Client: The target is EACC1, effector-associated constant component, from Streptomycetaceae, possibly just one domain of it: MDVRIRIECTDAAEGNAAELTEAFADWLGEDRAVAAHADIRKVRQPRNDGGMSGDVLSWISLGTSSGFSAAALAYSHLSYRASLPRRVQAATRLVIERGSTRVTIEGGSADDVSRIAQALGAAELAGPAASADPLA

My starting design is a 79-residue minibinder: SKEEEEKKKIIEKGKKEALKIVKENLGGNPLGEEVASARAELFFSKLLKRDDLSIEEVKEKVELIKKIQSAFIEAIKNQ

Structure prediction before any mutation:
Amino acid sequence: MDVRIRIECTDAAEGNAAELTEAFADWLGEDRAVAAHADIRKVRQPRNDGGMSGDVLSWISLGTSSGFSAAALAYSHLSYRASLPRRVQAATRLVIERGSTRVTIEGGSADDVSRIAQALGAAELAGPAASADPLA
Amino acid sequence: SKEEEEKKKIIEKGKKEALKIVKENLGGNPLGEEVASARAELFFSKLLKRDDLSIEEVKEKVELIKKIQSAFIEAIKNQ
């Protein structure tokens, strides 16, 4: 399952959305409850303003595997937001996309955890054809 | 310094309390317990490395993560 994630800012004068998204990708890579069950990739694209700025991070791509928890992702994000200055927390939101579904999360309530889980299909079941390797 | 030692004590106490709350409320849910424990360890490890926060700011961060943890626990129990 591929999921796209980015952080958006509600005020252009506040934090840099691309920088916050990149920092969140790094945070996810350090969160063992997420990183053990997802392939986390930073996706960069040229700026669409015709400038000379070079590539900027556009979103985080998650390739999820068995054991991935949408609740783990939600909680990881809320904890990341808690680590930011209070002004940045108030000026940012998380955008999650999977297929045609798009969810925007602005807070840290139980409803927000549920909304993230719904966006990611919270009933994910491991169904991998795991091969059993003999011990060498 | 004494200020840095005070911050360290607050962080370690907060981490211990958060992990206790996880075990008490999610001990019957191994996946939820793993998620909450991993999150607490990550958050507190990052907080411990910060040297740019006042004692009051450290206390605020500890209380904020506990509030978020409570929201997570509530969401899990209402599933």
């Amino acid at each position: 399952m591929d999921v796209r994630i980015r952080i958006e800012c509600t005020d252009a004068a506040e934090g840099n959305a691309a920088e916050l998204t990149e920092a969140f990708a790094d945070w996810l890579g350090e969160d063992r409850a997420v990183a053990a069950h997802a392939d986390i990739r930073k996706v960069r694209q040229p700026r669409n303003d015709g400038g000379m700025s070079g590539d900027v991070l556009s979103w985080i791509s998650l390739g999820t595997s068995s054991g991935f928890s949408a609740a783990a992702l939600a909680y990881s994000h809320l904890s990341y937001r808690a680590s930011l200055p209070r002004r940045v927390q108030a000026a940012t939101r998380l955008v999650i996309e999977r297929g045609s579904t798009r969810v925007t999360i602005e807070g840290g309530s139980a409803d927000d955890v549920s909304r993230i889980a719904q966006a990611l299909g919270a009933a994910e079941l491991a169904g991998p054809a795991a091969s059993a390797d003999p011990l060498a | 310094s004494k200020e840095e030692e005070e911050k360290k004590k607050i962080i370690e106490k907060g981490k211990k309390e958060a992990l206790k709350i996880v075990k008490e409320n999610l001990g019957g849910n191994p996946l939820g317990e793993e998620v909450a424990s991993a999150r607490a360890e990550l958050f507190f490890s990052k907080l411990l490395k910060r040297d740019d926060l006042s004692i009051e700011e450290v206390k605020e961060k500890v209380e904020l993560i506990k509030k978020i943890q409570s929201a997570f626990i509530e969401a899990i129990k209402n599933q």

How does it sit?

Consultant: Every structure and binding effect here is computed, a judgment drawn from a modelled interface and not from measurement. The binder docks through its second and third helices. On helix 2, V35, A38 and L42 lie against the target's stretch from W27 to A33, while R39, E41 and K46 form salt bridges with target D31, R32 and E30, respectively. Helix 3 follows the target helix bearing Y75, L78 and A82, and reaches target A110 and V113.

Client: Binder L64, on helix 3, rests against target A82. How would you describe the impact of L64->E?

Consultant: Negligible, most likely, so the start remains the running best. Glutamate keeps the A82 contact and hydrogen-bonds to target Q89. That bond may just offset the loss of hydrophobic surface.

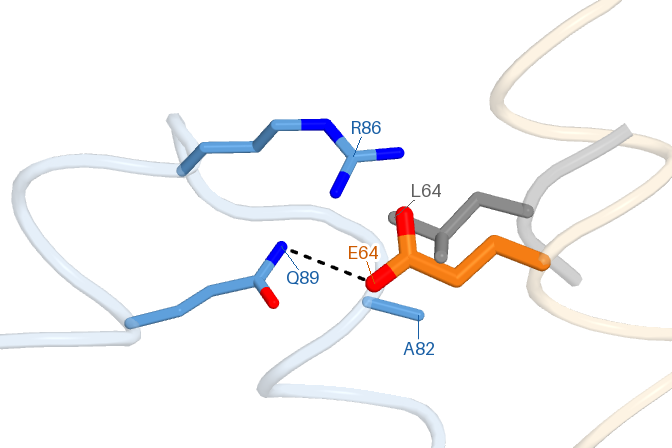
L64->E near target A82, R86 and Q89, with the old side chain gray, the new one orange and target residues blue. These views use one predicted model apiece and draw its polar contacts as dashes; a bond that most other predictions lack is treated as absent in the text.

Client: Binder A38, on helix 2, lies against target R32. Identify the impact of A38->S.

Consultant: Predicted binding strength decreases. Serine hydrogen-bonds to target D31 in place of the R32 contact, apparently a poor trade. It also favors a helix less than alanine does.

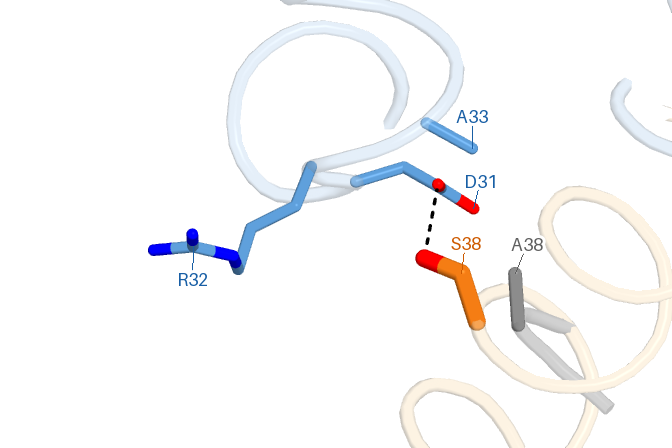
A38->S with target D31, R32 and A33.

Client: Binder K61, on helix 3, hydrogen-bonds to the backbone of target A82 and L84. How would binding shift with K61->V?

Consultant: It would likely weaken sharply, and no reliable docking is predicted. Lysine can reach backbone carbonyls where the target helix ends; short, nonpolar valine cannot, which probably removes an anchor.

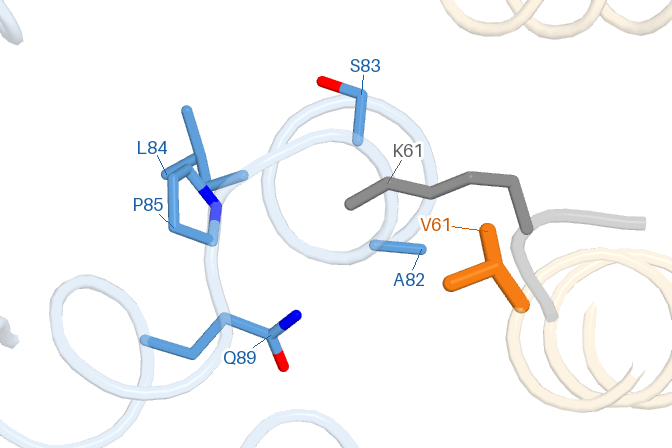
K61->V with target A82, S83, L84 and P85.

Client: Back to binder L64, against target A82. Does L64->Q make a weaker binder?

Consultant: No, predicted binding is about unchanged, and we keep leucine. Like glutamate, glutamine touches A82 and hydrogen-bonds to target Q89, so charge seems to matter little here.

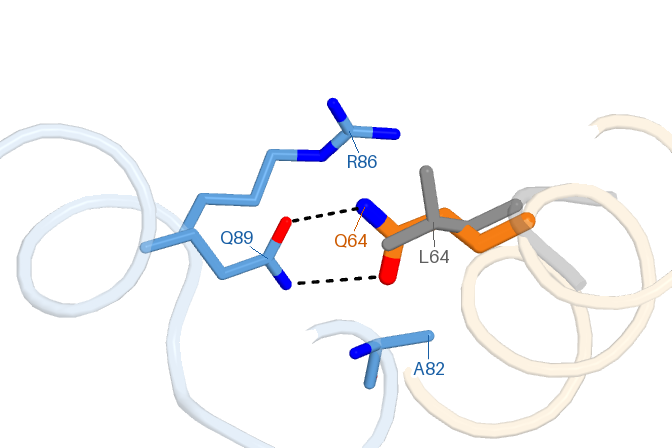
L64->Q with target A82, R86 and Q89.

Client: Binder L42, on helix 2, nestles against target W27, E30 and D31. True or false: L42->V would outperform the running best.

Consultant: False, it is predicted to underperform. Valine only grazes E30. Binder R39 picks up target W27 but loses S79, and binder A38 and E41 both lose target R32. Leucine's reach probably keeps this stretch seated.

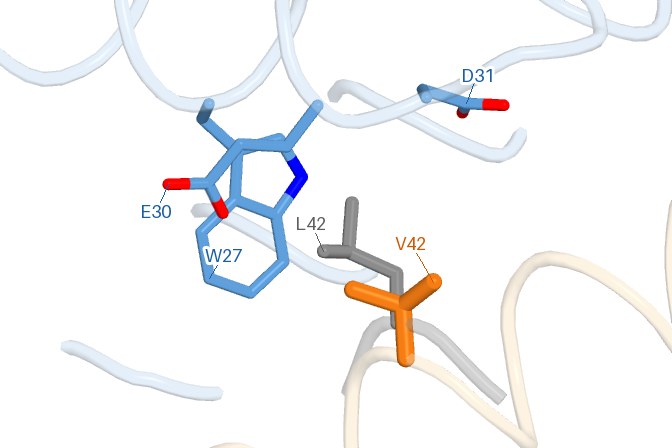
L42->V with target W27, E30 and D31.

Client: Binder A38 touches target R32. What impact would A38->R have?

Consultant: Negative, most likely. The model cannot place this binder with confidence. A long, positive side chain may crowd the spot and repel R32.

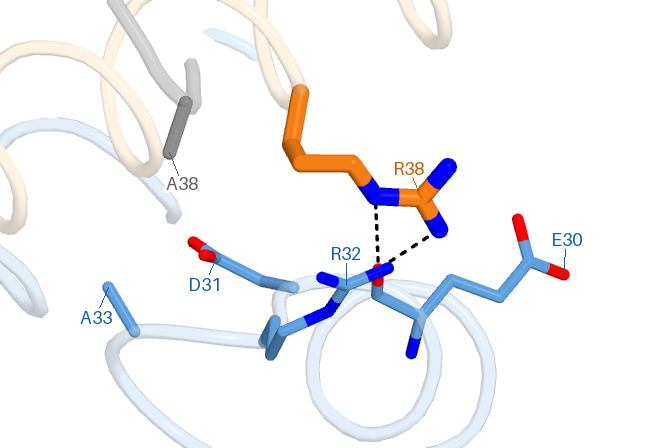
A38->R with target E30, D31, R32 and A33.

Client: Binder A75, on helix 3, contacts target V113. Identify the impact of A75->F.

Consultant: Predicted binding strength increases, and this becomes the running best. The ring settles against target A71, plausibly covering nonpolar surface that alanine is too small to reach.

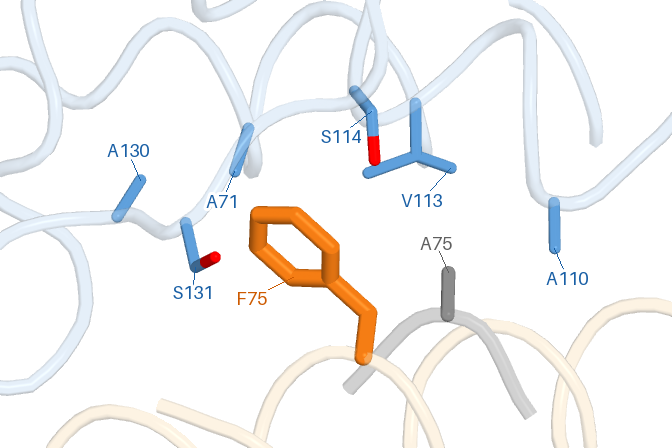
A75->F with target A71, A110, V113 and S114.

Client: With that carried forward, how would binding shift if binder L42, against target W27, E30 and D31, took on L42->D?

Consultant: It would likely weaken. Aspartate makes no lasting contact with the target. It offers W27 little nonpolar surface, and its acidic neighbors probably repel it.

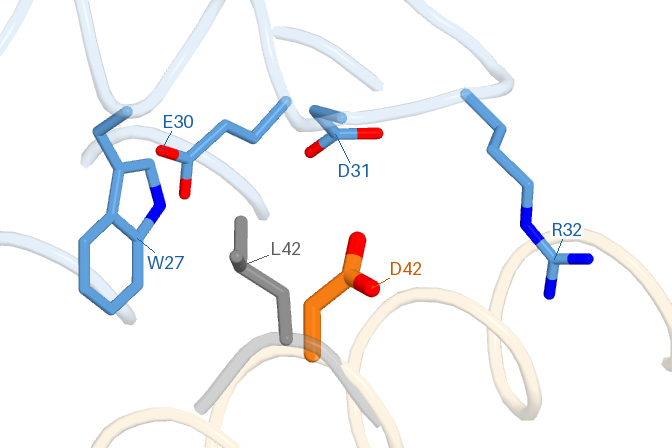
L42->D with target W27, E30, D31 and R32.

Client: Does A38->Y, where the binder's alanine meets target R32, make a weaker binder?

Consultant: Yes, much weaker in the prediction. Tyrosine touches R32 and hydrogen-bonds to the backbone of target E30, but the binder shifts. Although binder F75 gains target Y75, binder V35 leaves target A33 and A72, and binder E41 loses its salt bridge to R32. The ring seems to fit only by displacing its neighbors.

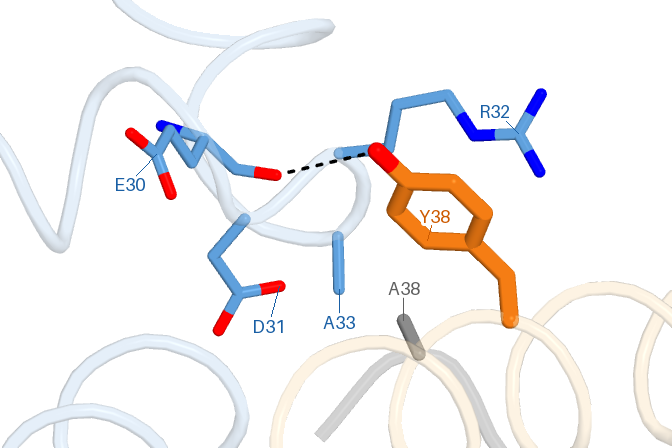
A38->Y with target E30, D31, R32 and A33.

Client: Binder A36, on helix 2, just brushes target Y75. True or false: A36->L would outperform the running best.

Consultant: False, it is expected to underperform. Leucine does make fuller contact with Y75, so the contacts don't explain the loss.

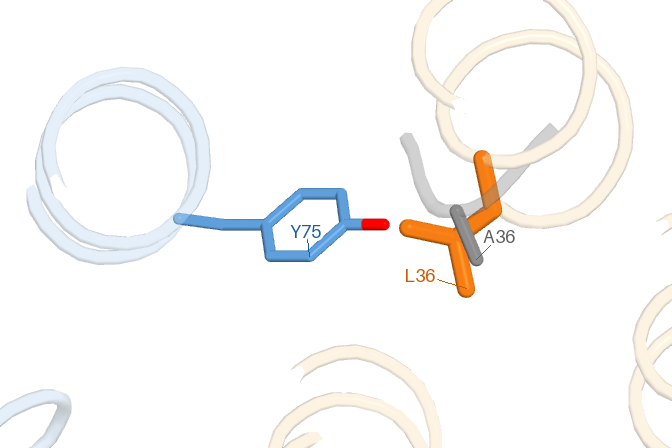
A36->L with target Y75.

Client: How would you describe the impact of A38->P, again where the binder lies against target R32?

Consultant: Negative, most likely. Proline holds no stable target contact, and the salt bridge from binder E41 to R32 disappears. Lacking a backbone NH, proline probably disturbs helix 2. With serine, arginine and tyrosine also predicted to lose, this spot appears to want something small, nonpolar and helix-friendly.

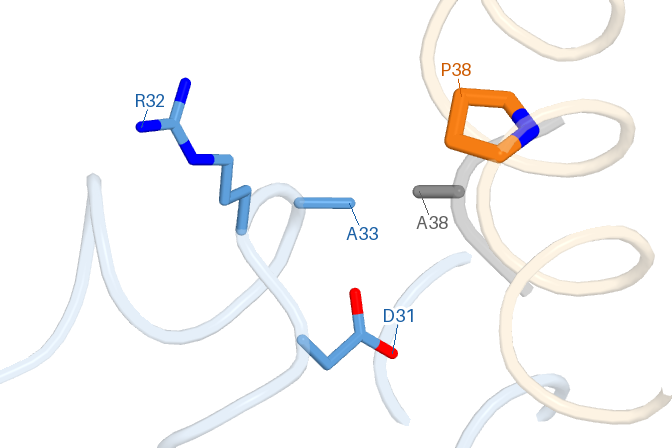
A38->P with target D31, R32 and A33.

Client: Binder I68, on helix 3, sits against target Y75 and L78. Identify the impact of I68->F.

Consultant: Predicted binding strength is essentially unaffected, so isoleucine stays. The ring keeps both contacts and adds target A82, G108, S109 and A110. Elsewhere, binder L31 and E34 meet target H37, and binder S37 hydrogen-bonds to target R32, while binder V35 loses target A33. A wider footprint need not mean a better fit.

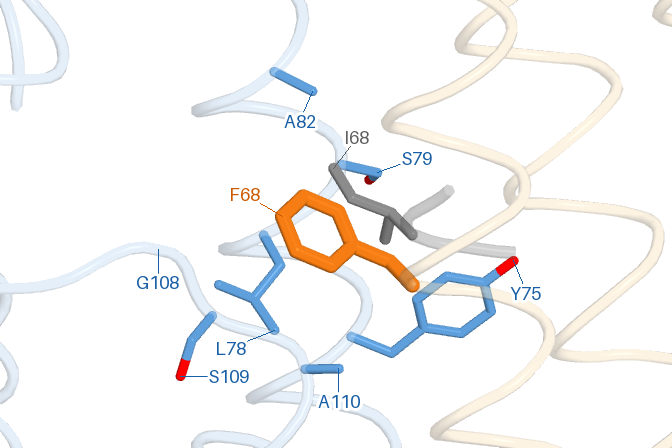
I68->F with target Y75, L78, A82, G108, S109 and A110.

Client: How would binding shift with L42->E, replacing the binder leucine that touches target W27, E30 and D31?

Consultant: It would likely weaken a great deal, with no dependable binding position predicted. As with aspartate, a negative charge beside E30 and D31 is the probable trouble. Since valine also falls short, both length and nonpolar character seem to count.

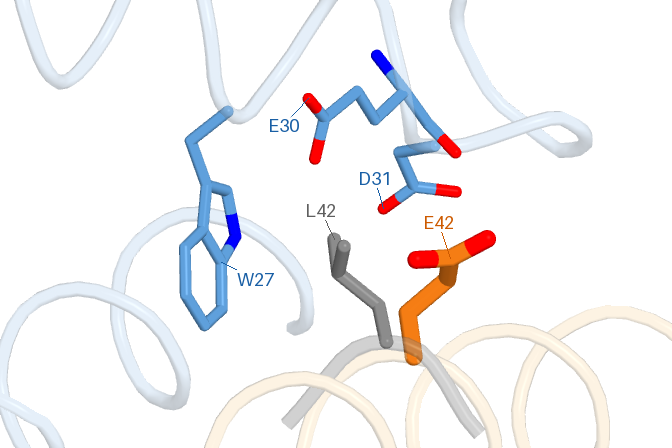
L42->E with target W27, E30 and D31.

Client: Binder I65, on helix 3, leans on target S79. Does I65->H make a weaker binder?

Consultant: No, a stronger one by prediction, and it joins F75 in the running best. Histidine only skims target Y75, so the contacts offer little explanation. A more polar residue may suit the neighborhood of serine and tyrosine hydroxyls.

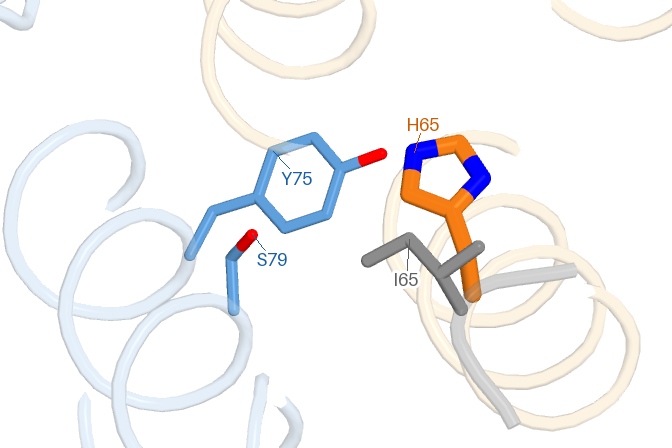
I65->H with target Y75 and S79.

Client: Binder F75 now touches target A71, V113, S114 and A117. True or false: reverting it with F75->A would outperform the running best.

Consultant: False, it is predicted to underperform badly. Alanine retains only S114. This supports the idea that the ring matters by spanning the surface between two target helices.

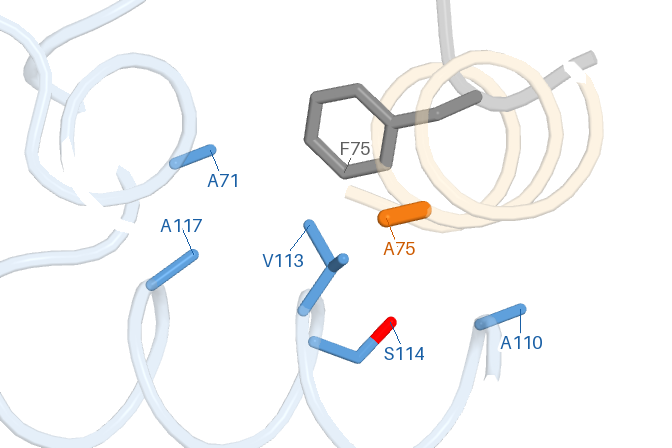
F75->A with target A71, V113, S114 and A117.

Client: Binder I68 now contacts target Y75, L78 and A82. What impact would I68->F have in this round?

Consultant: Strongly negative, most likely. The ring touches target L78, A82 and G108 but not Y75, and binder F75 loses target V113. The same mutation tied before H65 arrived, so room for the ring seems to depend on how the rest of helix 3 sits.

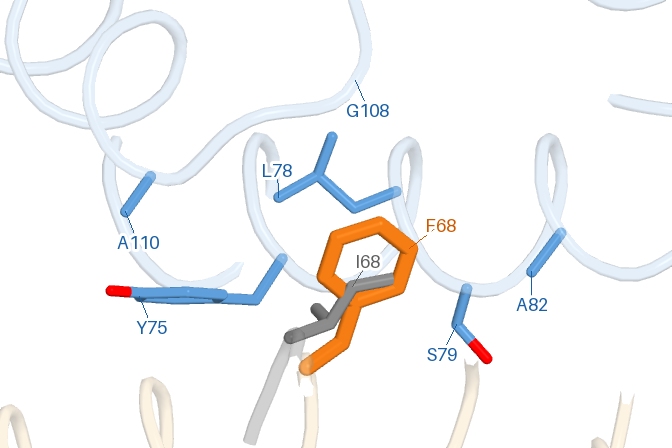
I68->F with target Y75, L78, A82 and G108.

Client: Binder L64 still rests on target A82. Identify the impact of L64->F.

Consultant: Predicted binding strength decreases steeply. Phenylalanine keeps A82, and binder E34 gains a salt bridge to target R32, so the contacts leave the drop unexplained. Since flexible glutamate and glutamine were tolerated in the starting design, the rigid ring may be too bulky.

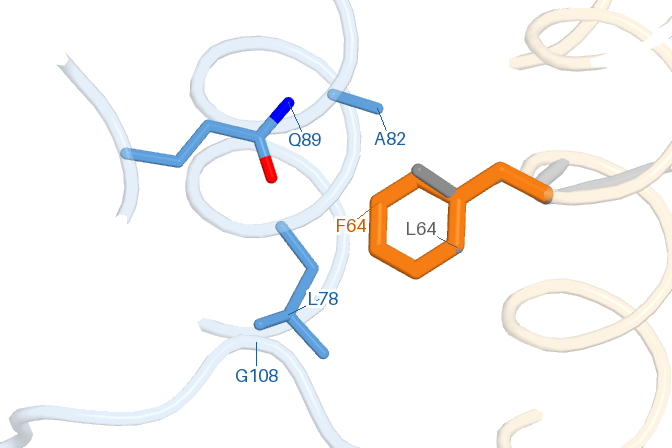
L64->F with target L78, A82 and Q89.

Client: Binder R39, on helix 2, forms a salt bridge with target D31, hydrogen-bonds to the backbone of target Y75, and lies against Y75, S76 and S79. How would binding shift with R39->T?

Consultant: It would probably strengthen, making this the running best. Threonine hydrogen-bonds to D31 and still touches Y75 and S76. Binder F43 gains target S79, binder H65 hydrogen-bonds to target Y75, and binder Q69 meets that same tyrosine. The smaller side chain may let both helices settle closer, outweighing the lost salt bridge.

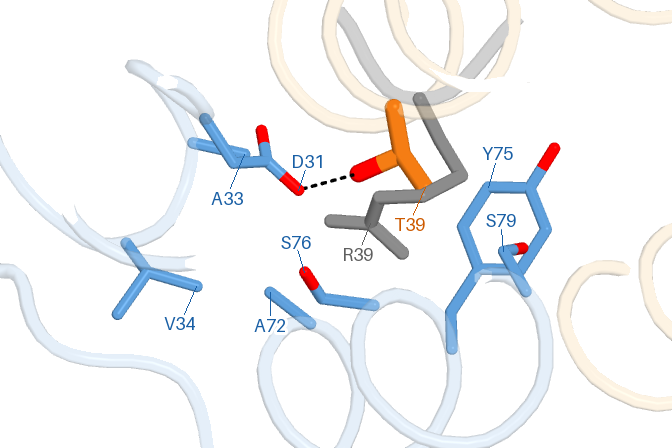
R39->T with target D31, Y75, S76 and S79.

Client: Binder A40, on helix 2, hardly reaches target Y75. Does A40->V make a weaker binder?

Consultant: No, predicted binding is about the same, and alanine stays. Valine also only grazes Y75, so this position probably contributes little.

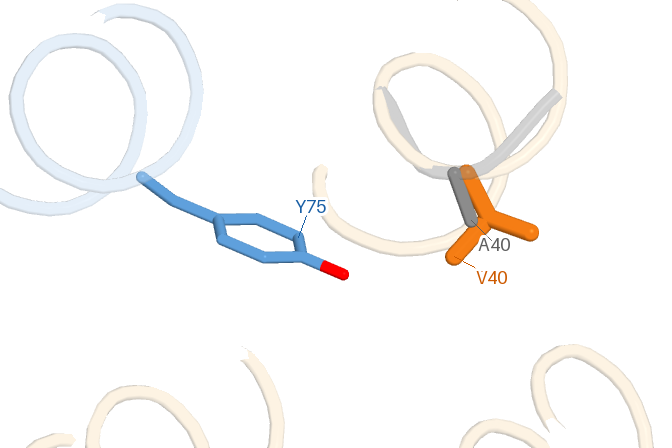
A40->V with target Y75.

Client: Which design comes out best overall?

Consultant: The one carrying A75->F, I65->H and R39->T. It has a confidently modelled interface and is predicted to bind far better than the start. Its sequence is: SKEEEEKKKIIEKGKKEALKIVKENLGGNPLGEEVASATAELFFSKLLKRDDLSIEEVKEKVELHKKIQSAFIEFIKNQ

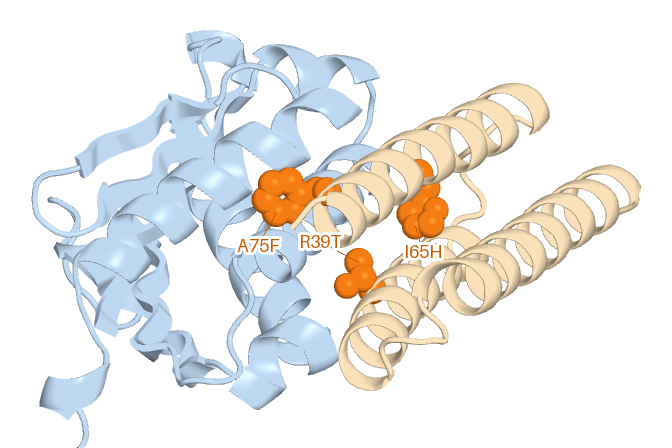
The final complex, with the target pale blue, the binder pale orange and side chains that differ from the start as orange spheres.

Client: So what does this target want from a binder?

Consultant: The predictions favor an aromatic ring at binder position 75, covering target A71, V113, S114 and A117. Around target Y75, they favor a compact hydrogen-bonding threonine at binder 39 and histidine at 65, alongside binder I68, Q69 and F72. They also favor leucine at binder 42 against target W27, alanine at 38 against target R32, and lysine at 61 reaching the target's backbone. Binder E41 and K46 keep salt bridges to target R32 and E30, though neither was mutated.

Binder 64 appears to tolerate flexible polar side chains, and 40 accepts valine. The predictions argue against acids or a shorter side chain at 42, valine at 61, leucine at 36, and bulk, serine or proline at 38. Phenylalanine is disfavored at 64 and, once H65 is present, at 68. Extra contacts alone are a poor guide: added bulk is predicted to pay only at binder 75.